# Side-chain replacements in a minibinder for a Xenorhabdus DUF2591 protein

The target was a DUF2591 domain-containing protein from Xenorhabdus.

Target sequence: MKIKTSALTGRALDWAVAKADARGVKINELGYVFVNDNRSIGVYSPSADWAKCGQLIEKHYIELNFNSVNEEWSAYIFSFEELESVIEDGESPTIAICRAVVAAKLGDEVEIPDELVEGVNDNG

Starting binder sequence: GSSSRDLAKIIARLIDELPASEELKERYRRRRERHLAEPDPVRQRRLLNELMLELAAEIRRARAAAQ

The two are predicted to dock like this:
């Protein structure tokens, strides 16, 4: 399913970050996102986990700003592929940062596995 | 925009990727160092951003010529 990067949240955003960061990624039967690395244990959730998100800031030289008027966070990342800076917004710093990484690497739309799109688990 | 520290790291990588002689790359590296020595932080960021944009334009032109 094609989704705008600026609308990504939750596990869809986490999956997109893993794809953008050239990490081996898998989704288990319950829809949780994991990355394949030598020391990876547990769910990959940089959009909610500051430790994983902080690694993205360092790796990608991300600048973070807050707009107190509209209470949104903006993340700036330089795209070496596009040779320009990309900006993404989010209601939290981790969301903005993750969207910026995805936008810089994958663009403004991303193909998301249907099992990660909201409504996959409809309380059935 | 990126901070001056982040701009400097981006510039170093752009210089390495520039399809140019080592002599030209070294001139860009010296310019980068001069800008990092700028004592006014507002002017420093402006100079580094200008250098980054020049390097991006050079790489963009080189990519177009290779097609």
């Amino acid at each position: 399913m094609k989704i705008k990067t600026s609308a990504l949240t939750g596990r869809a955003l986490d999956w997109a970050v893993a794809k953008a960061d050239a990490r081996g990624v898998k989704i288990n039967e319950l829809g949780y996102v994991f990355v394949n690395d030598n020391r990876s244990i547990g769910v990959y959730s940089p959009s909610a986990d500051w430790a994983k998100c902080g690694q993205l800031i360092e790796k990608h030289y991300i600048e973070l700003n807050f707009n107190s008027v509209n209470e949104e966070w903006s993340a700036y990342i330089f795209s070496f592929e596009e040779l320009e800076s990309v900006i993404e917004d989010g209601e939290s710093p981790t969301i903005a940062i993750c969207r910026a990484v995805v936008a810089a690497k994958l663009g403004d739309e991303v193909e998301i596995p249907d099992e990660l799109v909201e409504g996959v688990n409809d309380n059935g | 925009g990126s901070s001056s520290r982040d701009l400097a790291k981006i510039i170093a990588r752009l210089i390495d990727e520039l399809p140019a002689s080592e002599e030209l790359k070294e001139r860009y590296r010296r310019r980068r160092e001069r800008h990092l020595a700028e004592p006014d932080p507002v002017r420093q960021r402006r100079l580094l951003n200008e250098l980054m944009l020049e390097l991006a334009a050079e790489i963009r032109r080189a990519r177009a010529a290779a097609q």

All structures and outcomes here were computed rather than measured, with each effect resting on how a prediction rated the interface.

## Ser2→Phe

The first candidate carried Ser2→Phe in the binder's N-terminal loop and was predicted to bind far better than the start. Serine had offered a backbone hydrogen bond to target Glu63, whereas phenylalanine lay against the target's Glu63, Tyr76, Ile77, Phe78 and Ser85. Nearby, binder Ser3 gained a hydrogen bond to Glu63, and binder Asp6 came against that glutamate despite their like charges. Covering a partly aromatic patch with a large nonpolar ring probably drove the gain. This candidate became the running best.

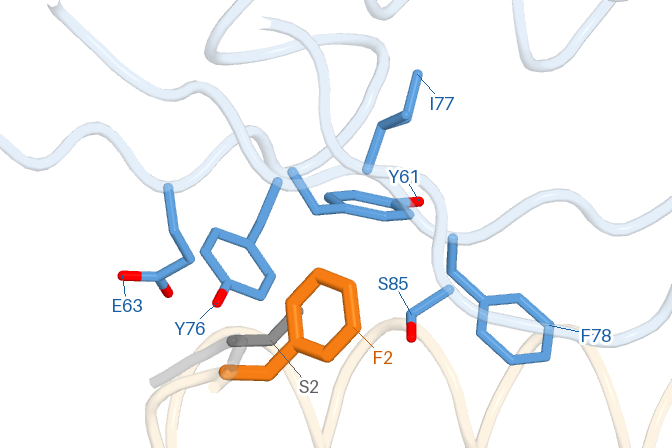
Ser2→Phe, with the old side chain in gray, the new one in orange, and target Tyr61, Glu63, Tyr76, Ile77, Phe78 and Ser85 in blue. Here and below, any dashes link polar atoms that lie close in one sampled model; the description keeps to bonds found in a majority of the models.

## Arg60→His

Arg60→His, in the binder's third helix, was predicted to be very harmful. Arginine had rested on target Leu83 and hydrogen-bonded to its backbone. The shorter histidine may have lacked that reach, but the candidate could not be placed reliably on the target, so its contacts were unknown.

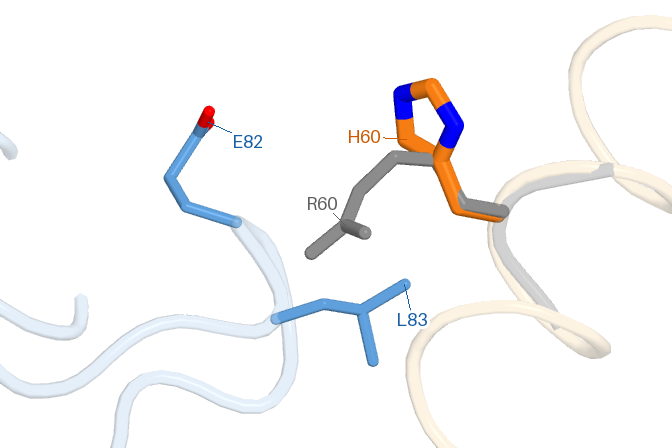
Arg60→His beside target Glu82 and Leu83, with the candidate laid onto the earlier design's pose.

## Ile10→Leu

With Ile10→Leu in its first helix, the binder was predicted to bind far worse than the running best. Isoleucine had sat against target Phe78 and Phe80, and the leucine version had no dependable binding geometry. The two side chains match in size but branch at different carbons, which suggested that shape mattered here as well as hydrophobicity.

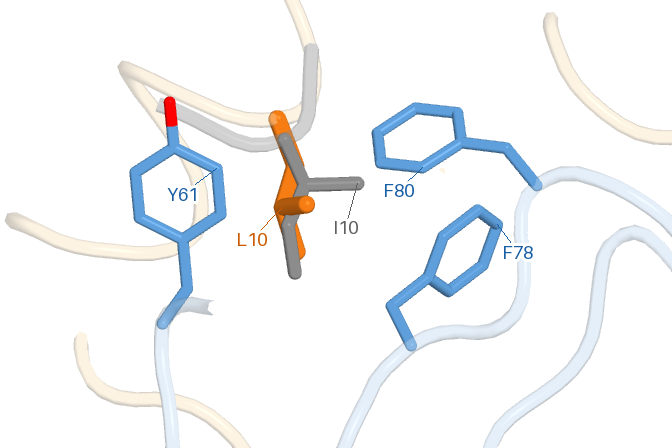
Ile10→Leu with target Tyr61, Phe78 and Phe80.

## Asp6→Glu, Ile10→Leu and Arg60→Leu

Combining Asp6→Glu, Ile10→Leu and Arg60→Leu made predicted binding much worse, and left the binder's placement uncertain. Glutamate preserved the negative charge that had been close to target Glu63, and leucine at position 60 had no side-chain donor for the backbone of target Leu83. Ile10→Leu had already been damaging alone, so the other replacements could not be judged.

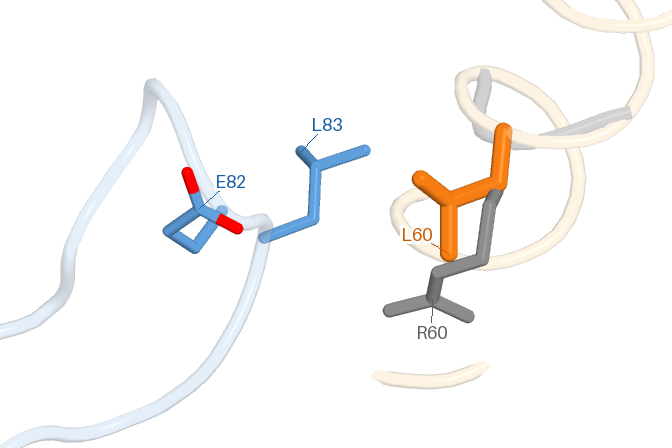
Arg60→Leu near target Glu82 and Leu83, with the candidate overlaid on the earlier design's pose.

## Gly1→His, Ser3→Tyr and Arg13→Met

This candidate joined Gly1→His and Ser3→Tyr in the loop with Arg13→Met in the first helix, and was predicted to bind far worse. Histidine, like glycine, only grazed the target. Tyrosine leaned on target Glu63 and kept the backbone hydrogen bond to it, but lost the one from serine's side chain. Methionine retained contact with target Phe80, added Tyr61 and removed a positive charge near target Lys105. That looked favorable, so the lost serine bond was a plausible, though unisolated, cause.

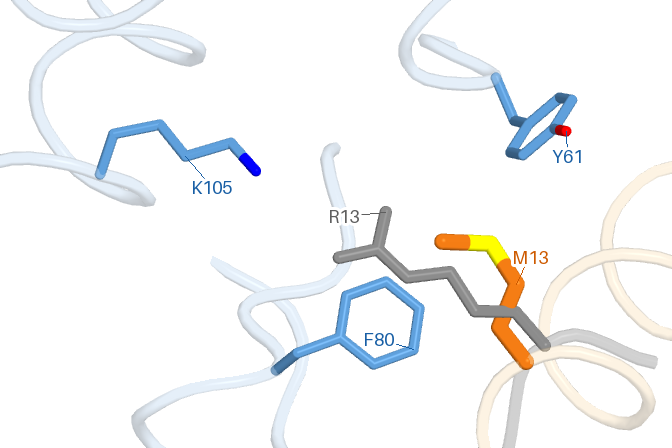
Arg13→Met with target Tyr61, Phe80 and Lys105.

## Asp6→Asn, Arg31→Glu and Arg60→Lys

Asp6→Asn, Arg31→Glu and Arg60→Lys, one in each helix, were together predicted to be very helpful. Aspartate had held a negative charge near target Glu63. The neutral asparagine stayed against target Tyr61 and Glu63, and formed hydrogen bonds to Glu63 and the Tyr61 backbone.

Binder position 31 had no consistent contact before or after. Lys60 still rested on target Leu83 but lacked arginine's hydrogen bond, and binder Phe2 lost touch with target Ser85. Trading repulsion for hydrogen bonds at position 6 was the likeliest explanation, although no candidate tested it alone. All three replacements were carried forward with Phe2 as the running best.

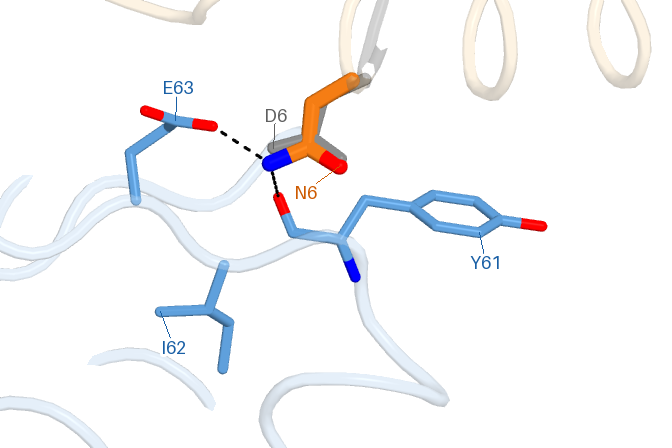
Asp6→Asn with target Tyr61, Ile62 and Glu63.

## Phe2→Pro

The loop replacement Phe2→Pro was predicted to be harmful. Phenylalanine had spanned target Glu63, Tyr76, Ile77 and Phe78, while proline reached only Tyr76. Its small ring, tied back to the main chain, probably covered too little of this surface.

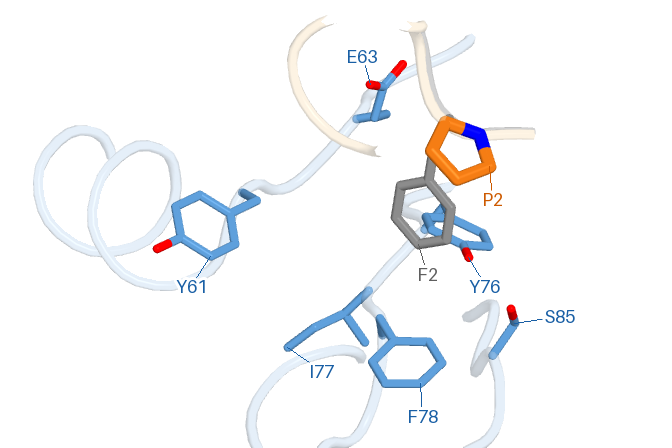
Phe2→Pro facing target Glu63, Tyr76, Ile77, Phe78 and their neighbors.

## Gly1→Ile, Lys9→Thr and Leu14→Ser

A candidate with Gly1→Ile, Lys9→Thr and Leu14→Ser was predicted to bind much worse than the running best. Position 1 stayed at the fringe, and threonine kept lysine's contact with target Tyr61. The clearest difference came further along the first helix, where Leu14 had nestled against target Phe78 and Phe80 and serine merely brushed Phe80. Losing that nonpolar cover may have accounted for much of the drop.

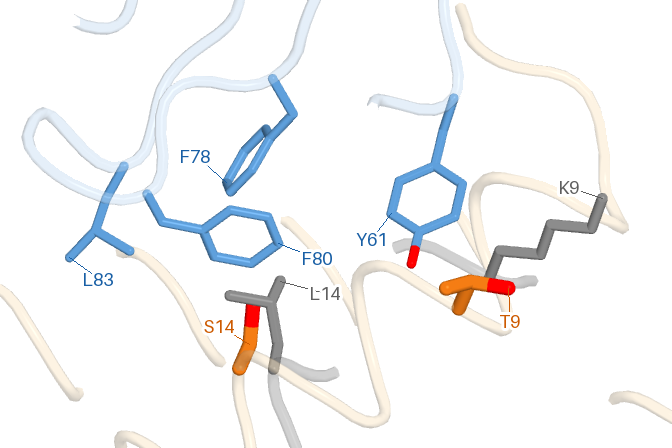
Leu14→Ser and Lys9→Thr with target Tyr61, Phe78, Phe80 and Leu83.

## Leu14→Lys

On its own, Leu14→Lys was predicted to be very harmful. No trustworthy arrangement of the complex emerged, so lysine's contacts could not be read. A charged group was presumably a poor substitute for leucine beside target Phe78 and Phe80, since burying a charge means stripping away its water.

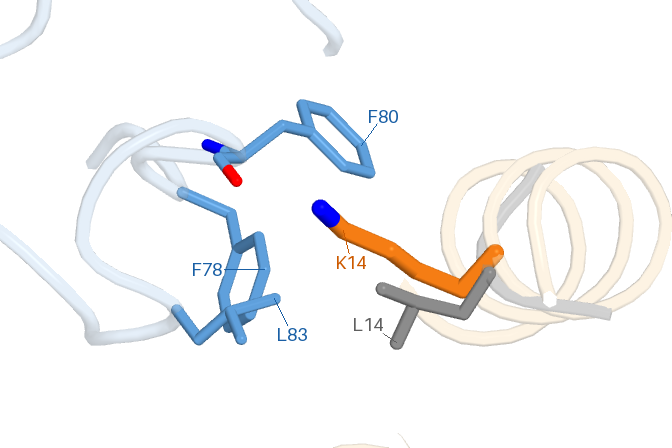
Leu14→Lys near target Phe78, Phe80 and Leu83, with the candidate laid onto the earlier design's pose.

## Ile10→Trp

Predicted binding fell sharply with Ile10→Trp. Tryptophan kept isoleucine's contacts with target Tyr61, Phe78 and Phe80 and extended to target His60. Binder Arg13 also settled against Tyr61, hydrogen-bonding to it and to the backbone of target Lys59. These added contacts did not explain the result, though the bulky ring may have fitted less comfortably between the proteins.

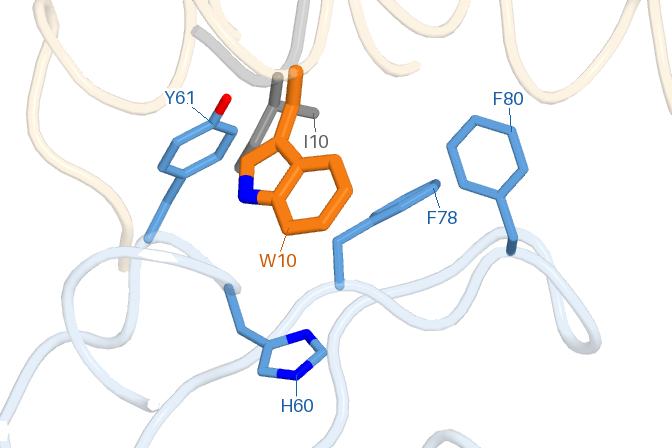
Ile10→Trp with target His60, Tyr61, Phe78 and Phe80.

## Phe2→Arg, Ser3→Lys and Asn6→Val

With Phe2→Arg, Ser3→Lys and Asn6→Val, the binder was predicted to bind far worse. Lysine formed a salt bridge with target Glu63 in place of serine's hydrogen bond. However, arginine made no lasting contact where phenylalanine had lain, and valine only skimmed target Tyr61, without asparagine's hydrogen bonds. The new charge pair apparently could not offset those losses.

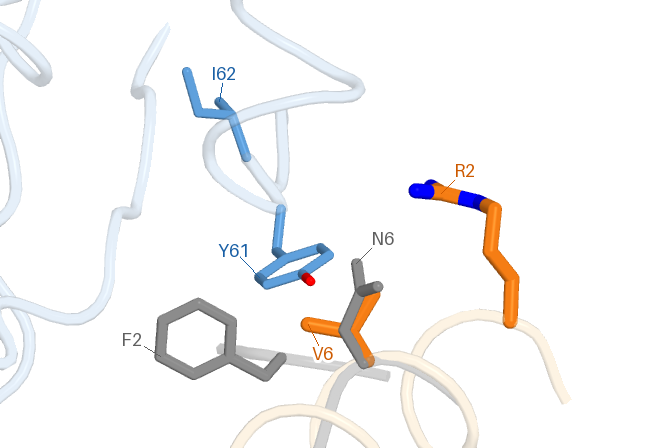
Phe2→Arg and Asn6→Val near target Tyr61 and Ile62, with the old binder laid onto the new pose.

## Phe2→Val, Ile10→Leu and Arg63→Phe

The combination of Phe2→Val, Ile10→Leu and Arg63→Phe was predicted to be very harmful, and the modelled complex was too uncertain to interpret. In the running best, third-helix Arg63 had touched target Leu83 and hydrogen-bonded to the backbone of target Phe80 and Glu81. Phenylalanine's side chain cannot make such bonds, but the smaller residue at position 2 or the leucine at position 10 could equally have been responsible.

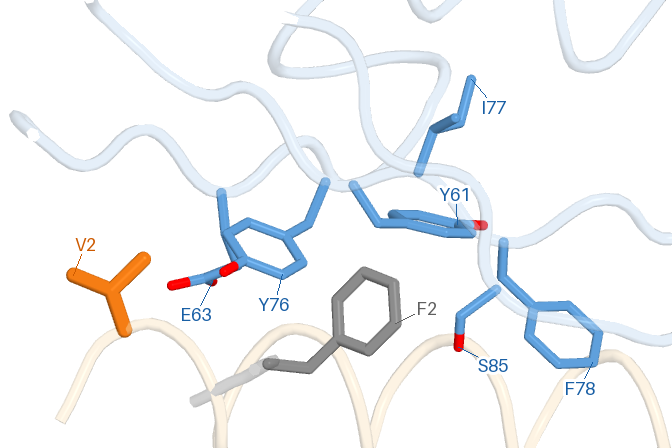
Phe2→Val near target Glu63, Tyr76, Ile77 and Phe78, with the candidate overlaid on the earlier design's pose.

## Ile10→Phe

The Ile10→Phe candidate was predicted to bind much worse. Phenylalanine met the same target residues as isoleucine, namely Tyr61, Phe78 and Phe80, while binder Asn6 no longer rested against Tyr61. That small difference hardly explained so large a drop. Alongside the leucine and tryptophan results, it suggested that isoleucine's compact, beta-branched shape suited this aromatic cluster.

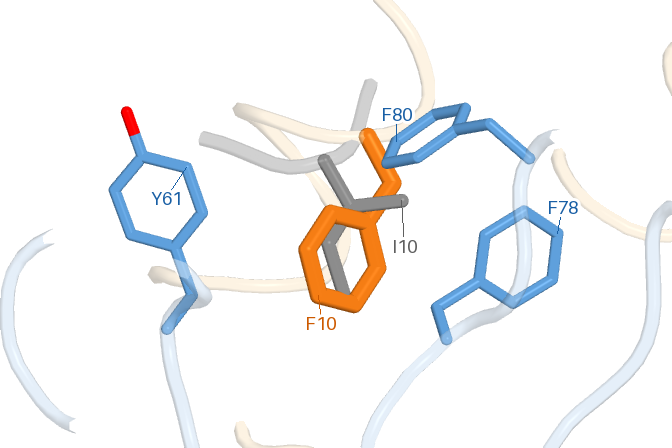
Ile10→Phe with target Tyr61, Phe78 and Phe80.

## Lys9→Glu, Met52→Leu and Ala56→Phe

Together, Lys9→Glu, Met52→Leu and Ala56→Phe greatly worsened predicted binding. Position 9 remained against target Tyr61 despite its reversed charge. In the third helix, leucine lost methionine's contact with target Phe78, while Phe56 pressed onto target Phe78 and Leu83, which alanine had scarcely reached. Binder Phe2 also regained target Ser85. The missing methionine contact or crowding at position 56 may have mattered, but neither was separated from the charge change.

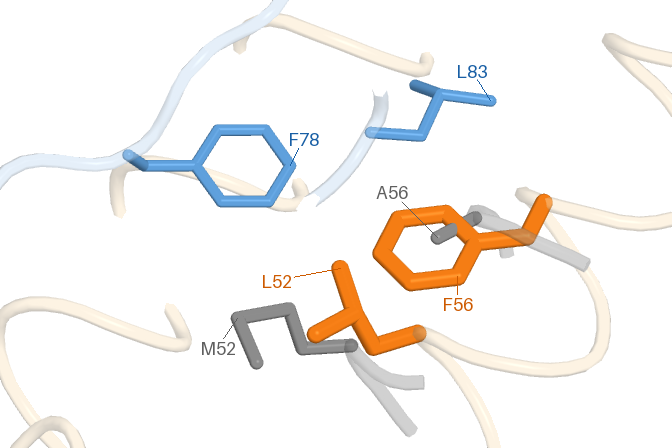
Ala56→Phe and Met52→Leu with target Phe78 and Leu83.

## Phe2→Tyr, Lys9→Trp and Ala56→Ile

Phe2→Tyr, Lys9→Trp and Ala56→Ile gave a candidate that was predicted to bind far worse. Tyrosine lay against target Glu63, Phe78 and Ser85 and hydrogen-bonded to Ser85 and the backbone of Ile77 and Phe78, but gave up close packing with Tyr76 and Ile77. Tryptophan kept target Tyr61 and added Phe80. Isoleucine settled on target Phe78 as binder Met52 lost it. Both candidates that enlarged position 56 thus lost the contact from position 52, hinting at competition for space, though each had other changes.

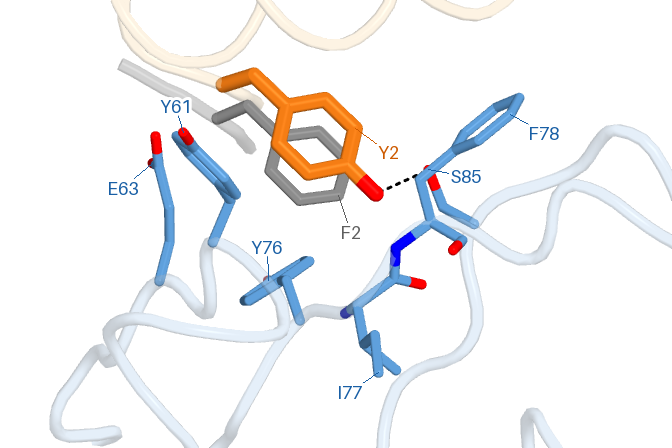
Phe2→Tyr with target Glu63, Tyr76, Ile77, Phe78 and Ser85.

## Ser3→Tyr

Tested alone, Ser3→Tyr was predicted to be very harmful. Tyrosine rested on target Glu63 instead of hydrogen-bonding to it, and bonded to the backbone of target Leu64. Binder Arg45 gained a salt bridge with Glu63, but binder Phe2 came away from target Glu63, Tyr76 and Ile77. A large residue here seemed to disturb the seating of the loop.

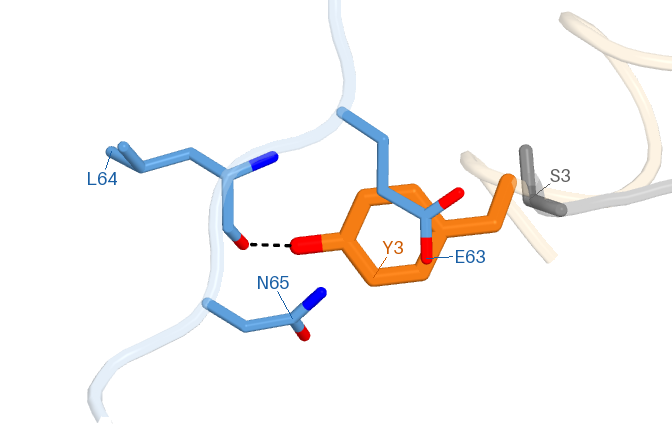
Ser3→Tyr with target Glu63, Leu64 and Asn65.

## Gly1→Glu

Gly1→Glu was predicted to be harmless, with binding about level with the running best. Glycine had made only glancing contact with target Glu63, Asn65 and Tyr76, and glutamate likewise just brushed Glu63 and Tyr76. The chain's tip was probably exposed enough to accommodate a charge. The replacement was not carried forward.

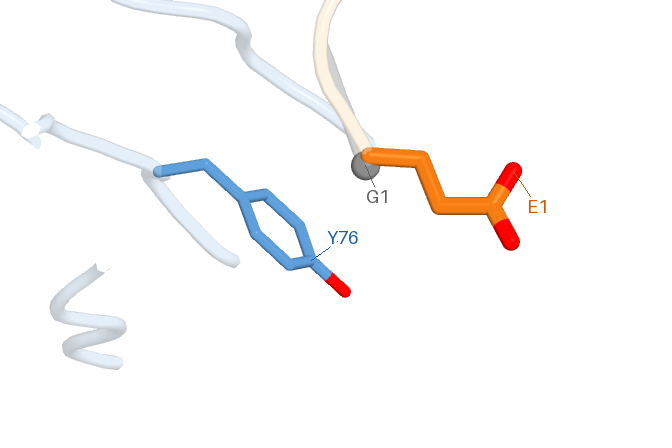
Gly1→Glu beside target Tyr76.

## Gly1→Ala, Phe2→Ala and Ser3→Asn

Changing the loop with Gly1→Ala, Phe2→Ala and Ser3→Asn was predicted to make binding much worse. Position 1 remained peripheral, and Asn3 bonded to target Glu63 through its backbone where serine had used its side chain. Ala2 only grazed Glu63 and no longer covered target Tyr76, Ile77 and Phe78. Removing the ring was the likely main cost, consistent with the serine and proline versions.

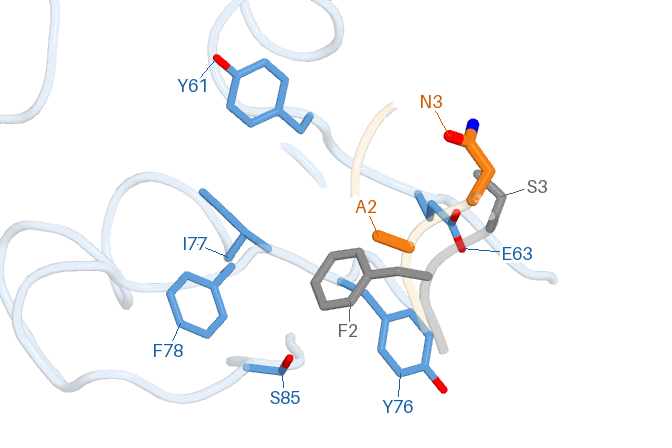
Phe2→Ala and Ser3→Asn with target Glu63, Tyr76, Ile77, Phe78 and their neighbors.

## The resulting design and what the target favors

The best design overall carried Ser2→Phe, Asp6→Asn, Arg31→Glu and Arg60→Lys. It was predicted to bind far better than the start, and its interface was modelled with confidence.

Final binder sequence: GFSSRNLAKIIARLIDELPASEELKERYRRERERHLAEPDPVRQRRLLNELMLELAAEIKRARAAAQ

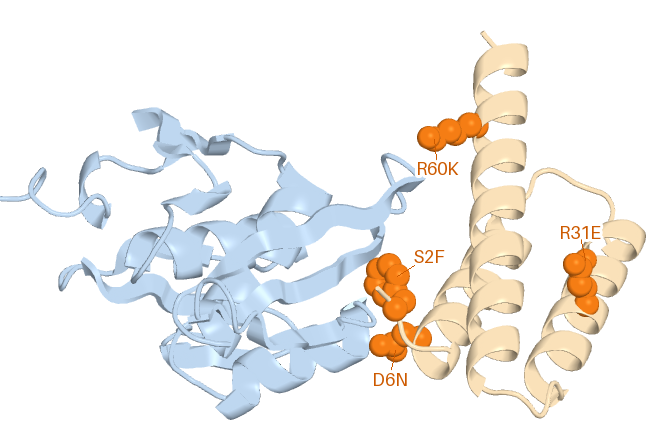
The whole final complex, with the target in pale blue, the binder in pale orange and the side chains that differ from the start as orange spheres.

The predictions favored well-fitted nonpolar cover for the target's aromatic residues. Phenylalanine at binder position 2 lay across target Tyr76, Ile77 and Phe78, and was the only replacement predicted to help on its own. Around target Phe78 and Phe80, they favored isoleucine at position 10 and a nonpolar leucine at 14, flanked by binder Arg13 and Met52, with Lys9 on target Tyr61.

Near target Glu63, the preference was for small, neutral hydrogen-bonding side chains: serine at position 3 and, probably, asparagine at 6. Target Leu83 was met by binder Ile59, Lys60 and Arg63, with a long, flexible, positive side chain apparently suiting position 60.

The predictions argued against shrinking position 2, putting tyrosine at 3, using leucine or a large aromatic at 10, and placing lysine at 14 or histidine at 60. Less directly, they discouraged an acid at 6, serine at 14 and bulk at 56. Several candidates gained contacts yet were predicted to bind far worse, so preserving the fit of the existing side chains appeared to matter more than adding interactions.